# Editing an antibody against a type VI secretion amidase immunity protein

The target is a type VI secretion system amidase immunity protein from Flavobacteriales, or possibly one domain of it: MGIKMISTALCVFFSTIITAQTESVILKKYALHKCLSDNYKSADPSFISHDYSASYMFQIKNADYNKLNLLDKHIEETTSDYYKMGITENLEDSKANYIFWHCMDFYESKELNNYIRKLIGVTTKKKTSKK

The starting binder is an antibody Fv, with heavy-chain and light-chain variable domains: VH: QVQLVQSGAEVKKPGSSVKVSCKASGGTFTNYYMHWVRQAPGQGLEWIGRINPYSGSTNYNQKFKGRATITADKSTSTAYMELSSLRSEDTAVYYCARAKTPYSLALHYWGQGTLVTVSS VL: QIQLTQSPSSLSASVGDRVTITCSASSSVVVVYWYQQKPGKAPKAWIYYTDDLESGVPSRFSGSGSGTDYTLTISSLQPEDFATYYCQQWDGLPGTFGGGTKVEIK

Folding the sequences together gives this model.
Amino acid sequence: MGIKMISTALCVFFSTIITAQTESVILKKYALHKCLSDNYKSADPSFISHDYSASYMFQIKNADYNKLNLLDKHIEETTSDYYKMGITENLEDSKANYIFWHCMDFYESKELNNYIRKLIGVTTKKKTSKK
Amino acid sequence: QVQLVQSGAEVKKPGSSVKVSCKASGGTFTNYYMHWVRQAPGQGLEWIGRINPYSGSTNYNQKFKGRATITADKSTSTAYMELSSLRSEDTAVYYCARAKTPYSLALHYWGQGTLVTVSS
Amino acid sequence: QIQLTQSPSSLSASVGDRVTITCSASSSVVVVYWYQQKPGKAPKAWIYYTDDLESGVPSRFSGSGSGTDYTLTISSLQPEDFATYYCQQWDGLPGTFGGGTKVEIK
């Protein structure tokens, strides 16, 4: 009965617990990925081009496209210049960025949490399929 | 402590231009959009536009596109708004304003306002 | 762009009264922000994300609403609440403000 046998059982148990996520957590992870993806397209596209986290969320959950569209707009308005923001005047690297820092702060922000809590309460199915 | 201090009141003739300054202190100037908002006498608030002071990237209310120019000087932590082809209806108090955090859209810090009077 | 219509445009009320100000959006938004402005002063951020009070805002203030209809409520009006209140949205660019509601204390 080695450490590996105990670790395998604990990993299976913890894996079952980890797969249960709330809509809020899923939408926050989506927002982080979009912040990174949008900003790295301008700074370092190879970093993000093979990250399928958004597709993973879609395949695991029945995403509400209307909520995702609203969230996309909010993320774009809030984070669209993050790839240019920071204290880069002291850097000699013309390709320097602070995207990871700003997107992580955005992910952890009370601002995003509050927006998502309100977004979850939006009834988006009433307006029909026209949009 | 974040403070926004604006240039003084101006009286202008129709057809001229005005350039209002907003000097920021007590924070990291380049981390925050600087917004410009005006208020005509006895009227409500109207958003003009914003600038990312690090990159110089701007967004304008379409109503002011072509007449408003927003710039920033990182070395002096100062933002500027220039409005050209002034009309009497441009008479207003002009405010600079900034969010509390770079992750918020609400405007928490405001300058004292700059009255621009356009009179013939 | 999204228009915000505030009602009433002005009101007078007595100290201790419950006051309700409405903000109606021309199309659905997710949140609004509220500002207080006193005469001769710049606006102050007052309520974030529909119902989150700014630090130092008295608990007699509250916000609520969703979709197109939002409210700011003062449960027991005080003399220092004399001001104009503005709502704002950022879900449709450009960000727009309501026309304001002036509160006078009688």

The site is mostly helical. It offers acidic side chains (E77, D81, D105, E111), lysines (K73, K84, K118) and nonpolar or aromatic groups (L70, Y82, F106, Y115, L119), while loops contribute M85, G86 and S109.

Residues are numbered sequentially along each chain, not by an antibody convention. Every structure and binding effect described here is computed rather than measured.

## Step 1: Light-chain D52->E + D91->G

Light-chain D52 starts with a hydrogen bond to target N114, and light-chain D91 with one to target Y115. Editing both leaves computed binding about the same, so the starting design stays.

The longer E52 keeps its bond and adds a salt bridge to target K110. G91 gives up Y115, although the neighboring light-chain backbone now bonds to target E77. Gains and losses may cancel.

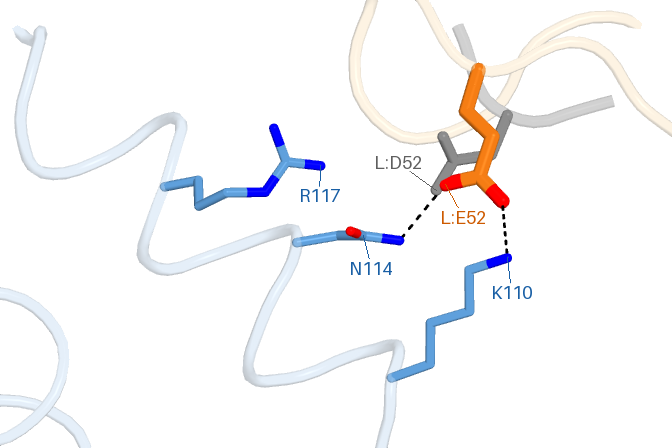
Light-chain D52->E, with the old side chain in gray, the new one in orange and target K110, N114 and R117 in blue. Here and below, any dashes link polar atoms that lie close in one sampled model; only those that persist from model to model count as bonds in the text.

## Step 2: Heavy-chain T101->K

Heavy-chain T101, in CDR-H3, hydrogen-bonds to target E111. With lysine here the design ranks far worse, and the edit is dropped.

The complex cannot be modelled reliably, so there are no new contacts to inspect. Lysine complements glutamate in charge, but it may be too long for a space that suits threonine.

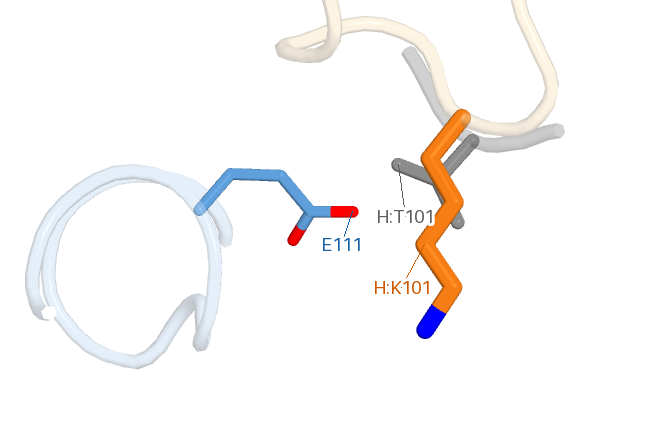
Heavy-chain T101->K beside target E111.

## Step 3: Heavy-chain F29->S

Heavy-chain F29 lies in CDR-H1 and makes no lasting contact with the target. Predicted affinity is higher with serine, and this becomes the best design so far.

S29 does not engage the target either. Elsewhere, heavy-chain R50 trades its salt bridge with target E77 for a hydrogen bond to that residue's backbone. The loops may settle differently, but the contacts do not explain the gain.

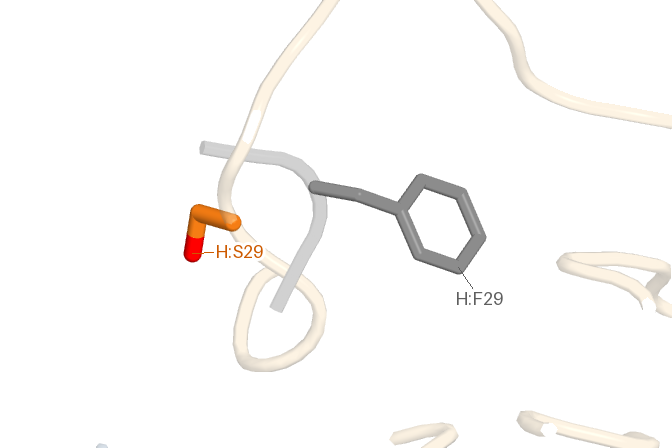
Heavy-chain F29->S, with no target residue near enough to draw.

## Step 4: Light-chain V30->L

Light-chain V30, in CDR-L1, rests against a largely nonpolar patch formed by target L70, Y115, K118, L119 and V122. Computed binding goes down with leucine, so valine stays.

L30 keeps most of the patch but loses target L70. Since both side chains are hydrophobic, the difference probably lies in shape, with compact valine fitting more snugly.

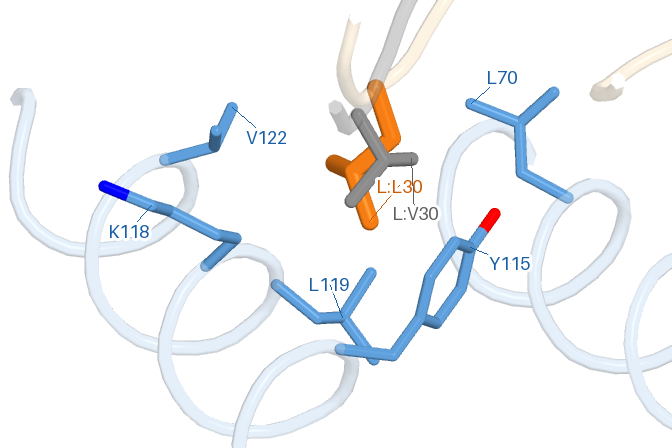
Light-chain V30->L among target L70, Y115, K118, L119 and V122.

## Step 5: Light-chain V30->F

The same valine, on the patch around target L70 and Y115, now becomes phenylalanine. This design ranks far worse and is set aside.

No dependable binding arrangement emerges. Together with step 4, the result suggests limited room, with the penalty growing as the side chain does.

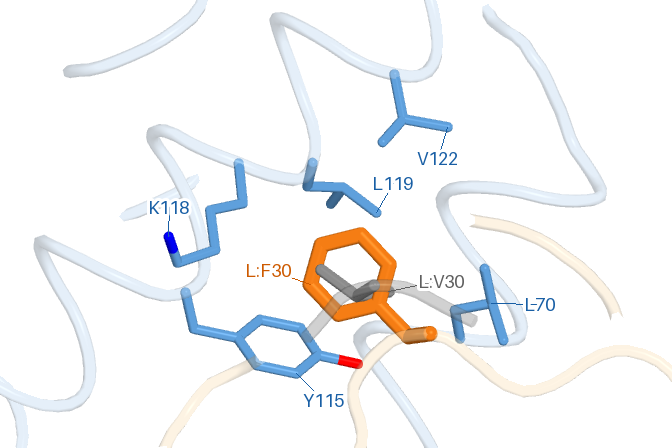
Light-chain V30->F among target L70, Y115, K118, L119 and V122.

## Step 6: Heavy-chain A99->T + light-chain L93->F

Heavy-chain A99 has no stable target contact. Light-chain L93, in CDR-L3, leans on target E77 and bonds to it through its own backbone. Computed binding goes up, and both edits are carried forward.

T99 still lacks a target partner, and F93 only grazes E77. New packing appears elsewhere: heavy-chain S55 and S57 against target D81, and light-chain D91 against target Y115. The benefit may come from a shift in how the antibody sits, and neither edit can be credited alone.

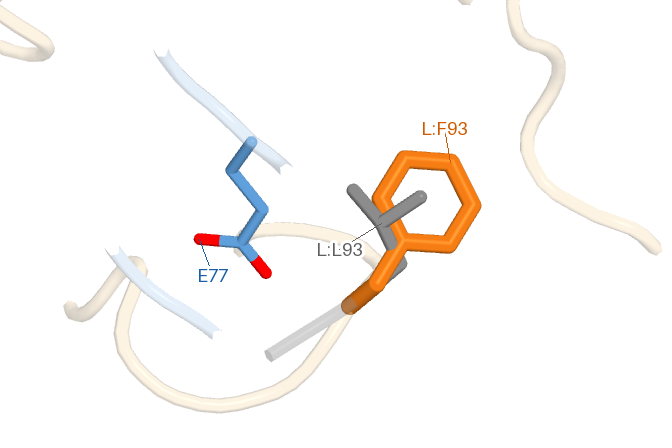
Light-chain L93->F beside target E77.

## Step 7: Heavy-chain R50->S + S57->G + Y103->I

In CDR-H2, R50 bonds to the backbone of target E77, while S57 touches target D81 and bonds to K84. In CDR-H3, Y103 lies against target D105, F106, S109 and E111, with a hydrogen bond to D105. Predicted affinity is far lower after these edits, and none is kept.

S50 loses hold of the target and G57 makes only faint contact. I103 retains the tyrosine's neighbors but cannot form its hydrogen bond, and heavy-chain N52 loses a bond to target D81. Removing so much polar contact at once is the likely cause, though the blame cannot be divided.

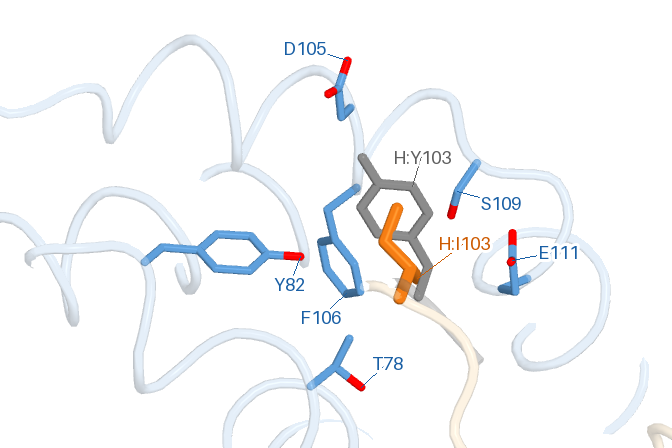
Heavy-chain Y103->I with target T78, Y82, D105, F106, S109 and E111.

## Step 8: Heavy-chain Y103->K + light-chain Y49->N

Heavy-chain Y103 covers target D105, F106, S109 and E111, while light-chain Y49, in CDR-L2, lies against target E111 and N114. Replacing both tyrosines sends computed binding sharply down, so both stay.

K103 touches only target D105 and S109, forming no salt bridge despite the nearby acids. N49 scarcely reaches the target. This surface seems to favor broad rings over a complementary charge, although either edit could dominate the loss.

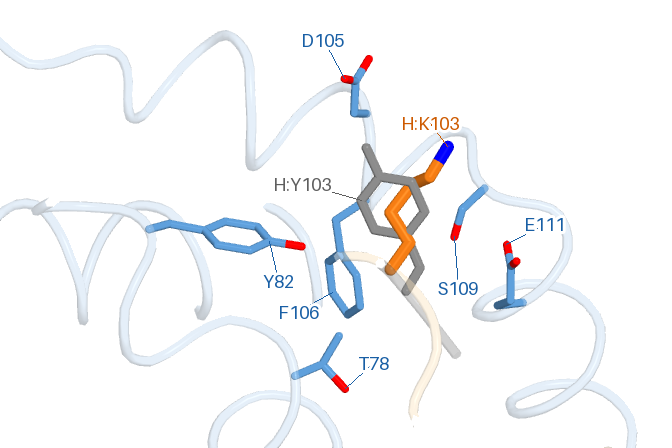
Heavy-chain Y103->K with target T78, Y82, D105, F106, S109 and E111.

## Step 9: Heavy-chain Y103->F + light-chain D51->N

Heavy-chain Y103 hydrogen-bonds to target D105, and light-chain D51, in CDR-L2, forms a salt bridge with target K118. The edited design ranks about level with the best design so far, which is retained.

F103 preserves the ring's packing without the hydrogen bond, and N51 holds K118 through a hydrogen bond. Unless the edits offset each other, neither the hydroxyl nor the negative charge appears essential.

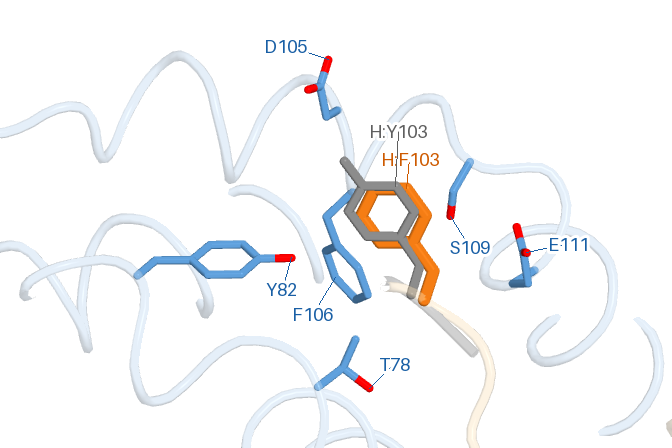
Heavy-chain Y103->F with target T78, Y82, D105, F106, S109 and E111.

## Step 10: Heavy-chain S55->W

Heavy-chain S55, in CDR-H2, sits against target D81 and K84 and hydrogen-bonds to D81. Tryptophan gives lower predicted affinity and is not kept.

W55 reaches target M85 and bonds to the backbone of K84, but it loses D81, as does heavy-chain S57. The large ring probably disrupts the close fit of small polar groups around that aspartate.

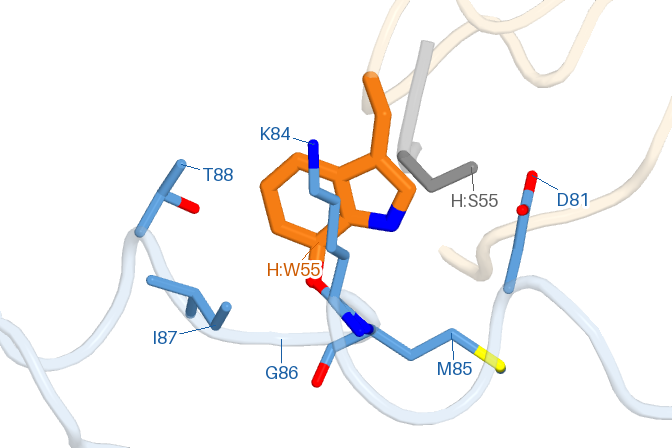
Heavy-chain S55->W near target D81, K84, M85, G86, I87 and T88.

## Step 11: Heavy-chain N31->S + M34->I + Y54->S

In CDR-H1, N31 touches target M85, while M34 has no regular target partner. In CDR-H2, Y54 covers target M85 and G86 and bonds to E89. The combination ranks better and becomes the best design so far.

Both serines merely brush the target, and I34 makes no lasting contact. Heavy-chain R50 regains its salt bridge with target E77, while heavy-chain Y103 loses its bond to target D105. Less bulk near target M85 may let the antibody seat better, but no single edit is isolated.

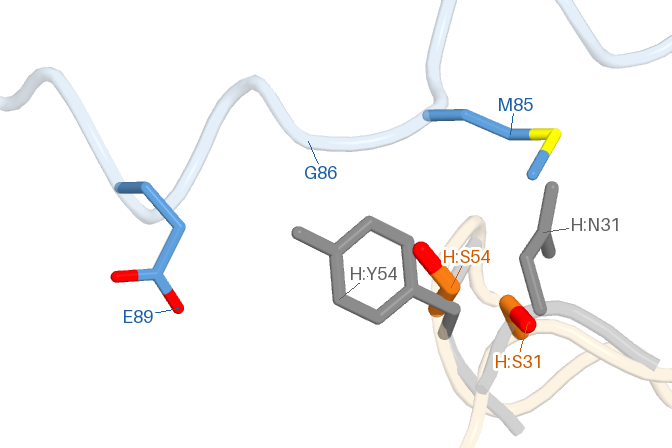
Heavy-chain Y54->S + N31->S near target M85, G86 and E89.

## Step 12: Light-chain D51->I

Light-chain D51 pairs with the positive charge of target K118. Computed binding goes down steeply with isoleucine, so aspartate remains.

I51 hardly meets the lysine and offers its amino group no partner. Since asparagine is tolerated in step 9, the likely requirement is a hydrogen-bond acceptor, charged or not.

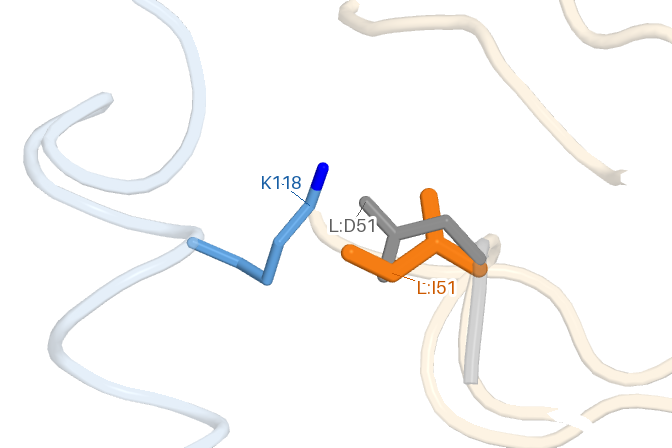
Light-chain D51->I beside target K118.

## Step 13: Heavy-chain N52->R + L105->H

Heavy-chain N52 hydrogen-bonds to target D81, and heavy-chain L105 skims target H74, E77 and T78. Predicted affinity is essentially unchanged, and the edits are left behind.

R52 forms a salt bridge with D81, and both new residues hydrogen-bond to T78. However, heavy-chain Y33 loses its packing against target D81, and light-chain V31 loses target Y115. The new interactions seem to replace old ones without a net gain.

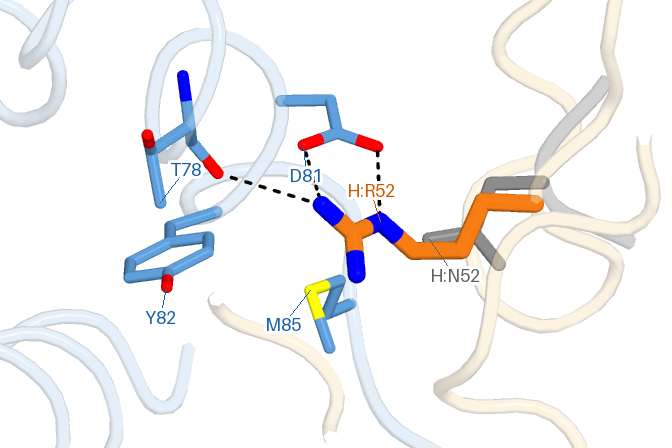
Heavy-chain N52->R near target T78, D81, Y82 and M85.

## Step 14: Heavy-chain S57->I + heavy-chain P102->G + light-chain V31->L

Heavy-chain S57 touches target D81, heavy-chain P102 grazes target T78, and light-chain V31 rests on target Y115 and K118. The result ranks worse and is discarded.

I57 extends its contact to target Y83 and K84, L31 keeps the same partners, and G102 remains marginal. Packing is lost between heavy-chain T101 and target E111, and between light-chain D91 and target Y115. Glycine may loosen CDR-H3, but the other edits could also be responsible.

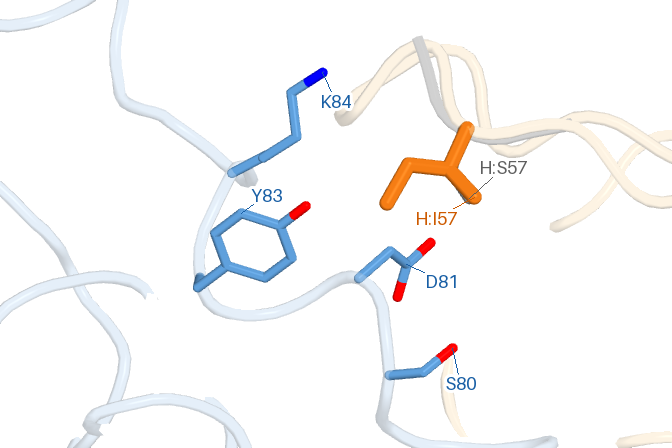
Heavy-chain S57->I near target S80, D81, Y83 and K84.

## Step 15: Heavy-chain S29->F + heavy-chain S55->A + light-chain D91->Y

Heavy-chain S29 has no stable target contact, heavy-chain S55 bonds to target D81, and light-chain D91 bonds to target Y115. Predicted affinity is lower, and the best design so far stands.

F29 still has no target partner, A55 loses D81, and Y91 leaves Y115 for target L70 and K73. Heavy-chain R50 also loses its bonds to target E77. These polar losses may contribute, as may the reversal of step 3.

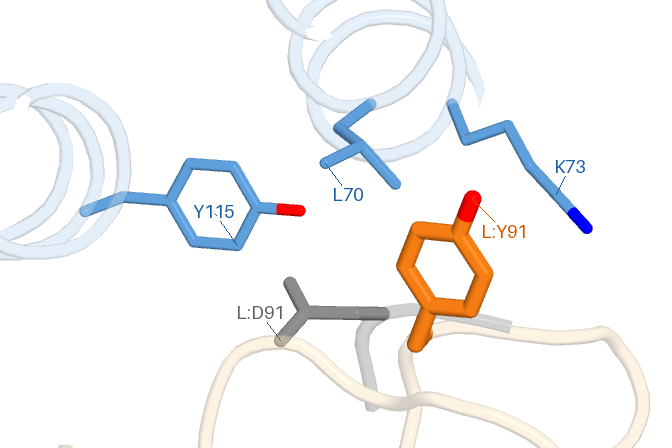
Light-chain D91->Y near target L70, K73 and Y115.

## The final design

The best design overall comes from step 11: VH: QVQLVQSGAEVKKPGSSVKVSCKASGGTSTSYYIHWVRQAPGQGLEWIGRINPSSGSTNYNQKFKGRATITADKSTSTAYMELSSLRSEDTAVYYCARTKTPYSLALHYWGQGTLVTVSS VL: QIQLTQSPSSLSASVGDRVTITCSASSSVVVVYWYQQKPGKAPKAWIYYTDDLESGVPSRFSGSGSGTDYTLTISSLQPEDFATYYCQQWDGFPGTFGGGTKVEIK

It carries heavy-chain F29->S + N31->S + M34->I + Y54->S + A99->T and light-chain L93->F. It ranks far better than the start, with moderate confidence in its predicted interface. None of the new side chains makes substantial target contact, so the gains are probably indirect.

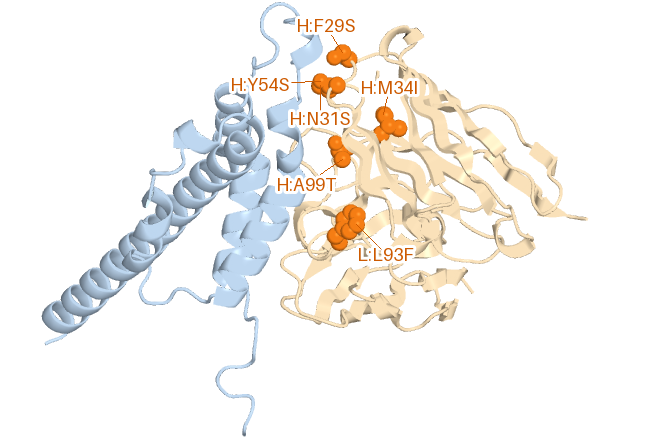
The final complex, with the target in pale blue, the binder in pale orange and side chains that differ from the start as orange spheres.

## What this target wants from a binder

The predictions favor polar partners for the target's acids. Heavy-chain Y33, N52, S55 and S57 surround target D81, heavy-chain R50 pairs with target E77, and the short heavy-chain T101 bonds to target E111. An aromatic ring appears preferred at heavy-chain 103, with its hydroxyl optional, and possibly at light-chain 49.

Around target Y115 and K118, the favored design has compact valines at light-chain 30 and 31 and a hydrogen-bond acceptor at light-chain 51. Light-chain D91 also bonds to Y115, though that bond may be replaceable.

The predictions argue against extra bulk at light-chain 30 or heavy-chain 55, lysine at heavy-chain 101, and a nonpolar side chain at light-chain 51. They favor preserving the central contacts and adjusting the residues around and behind them.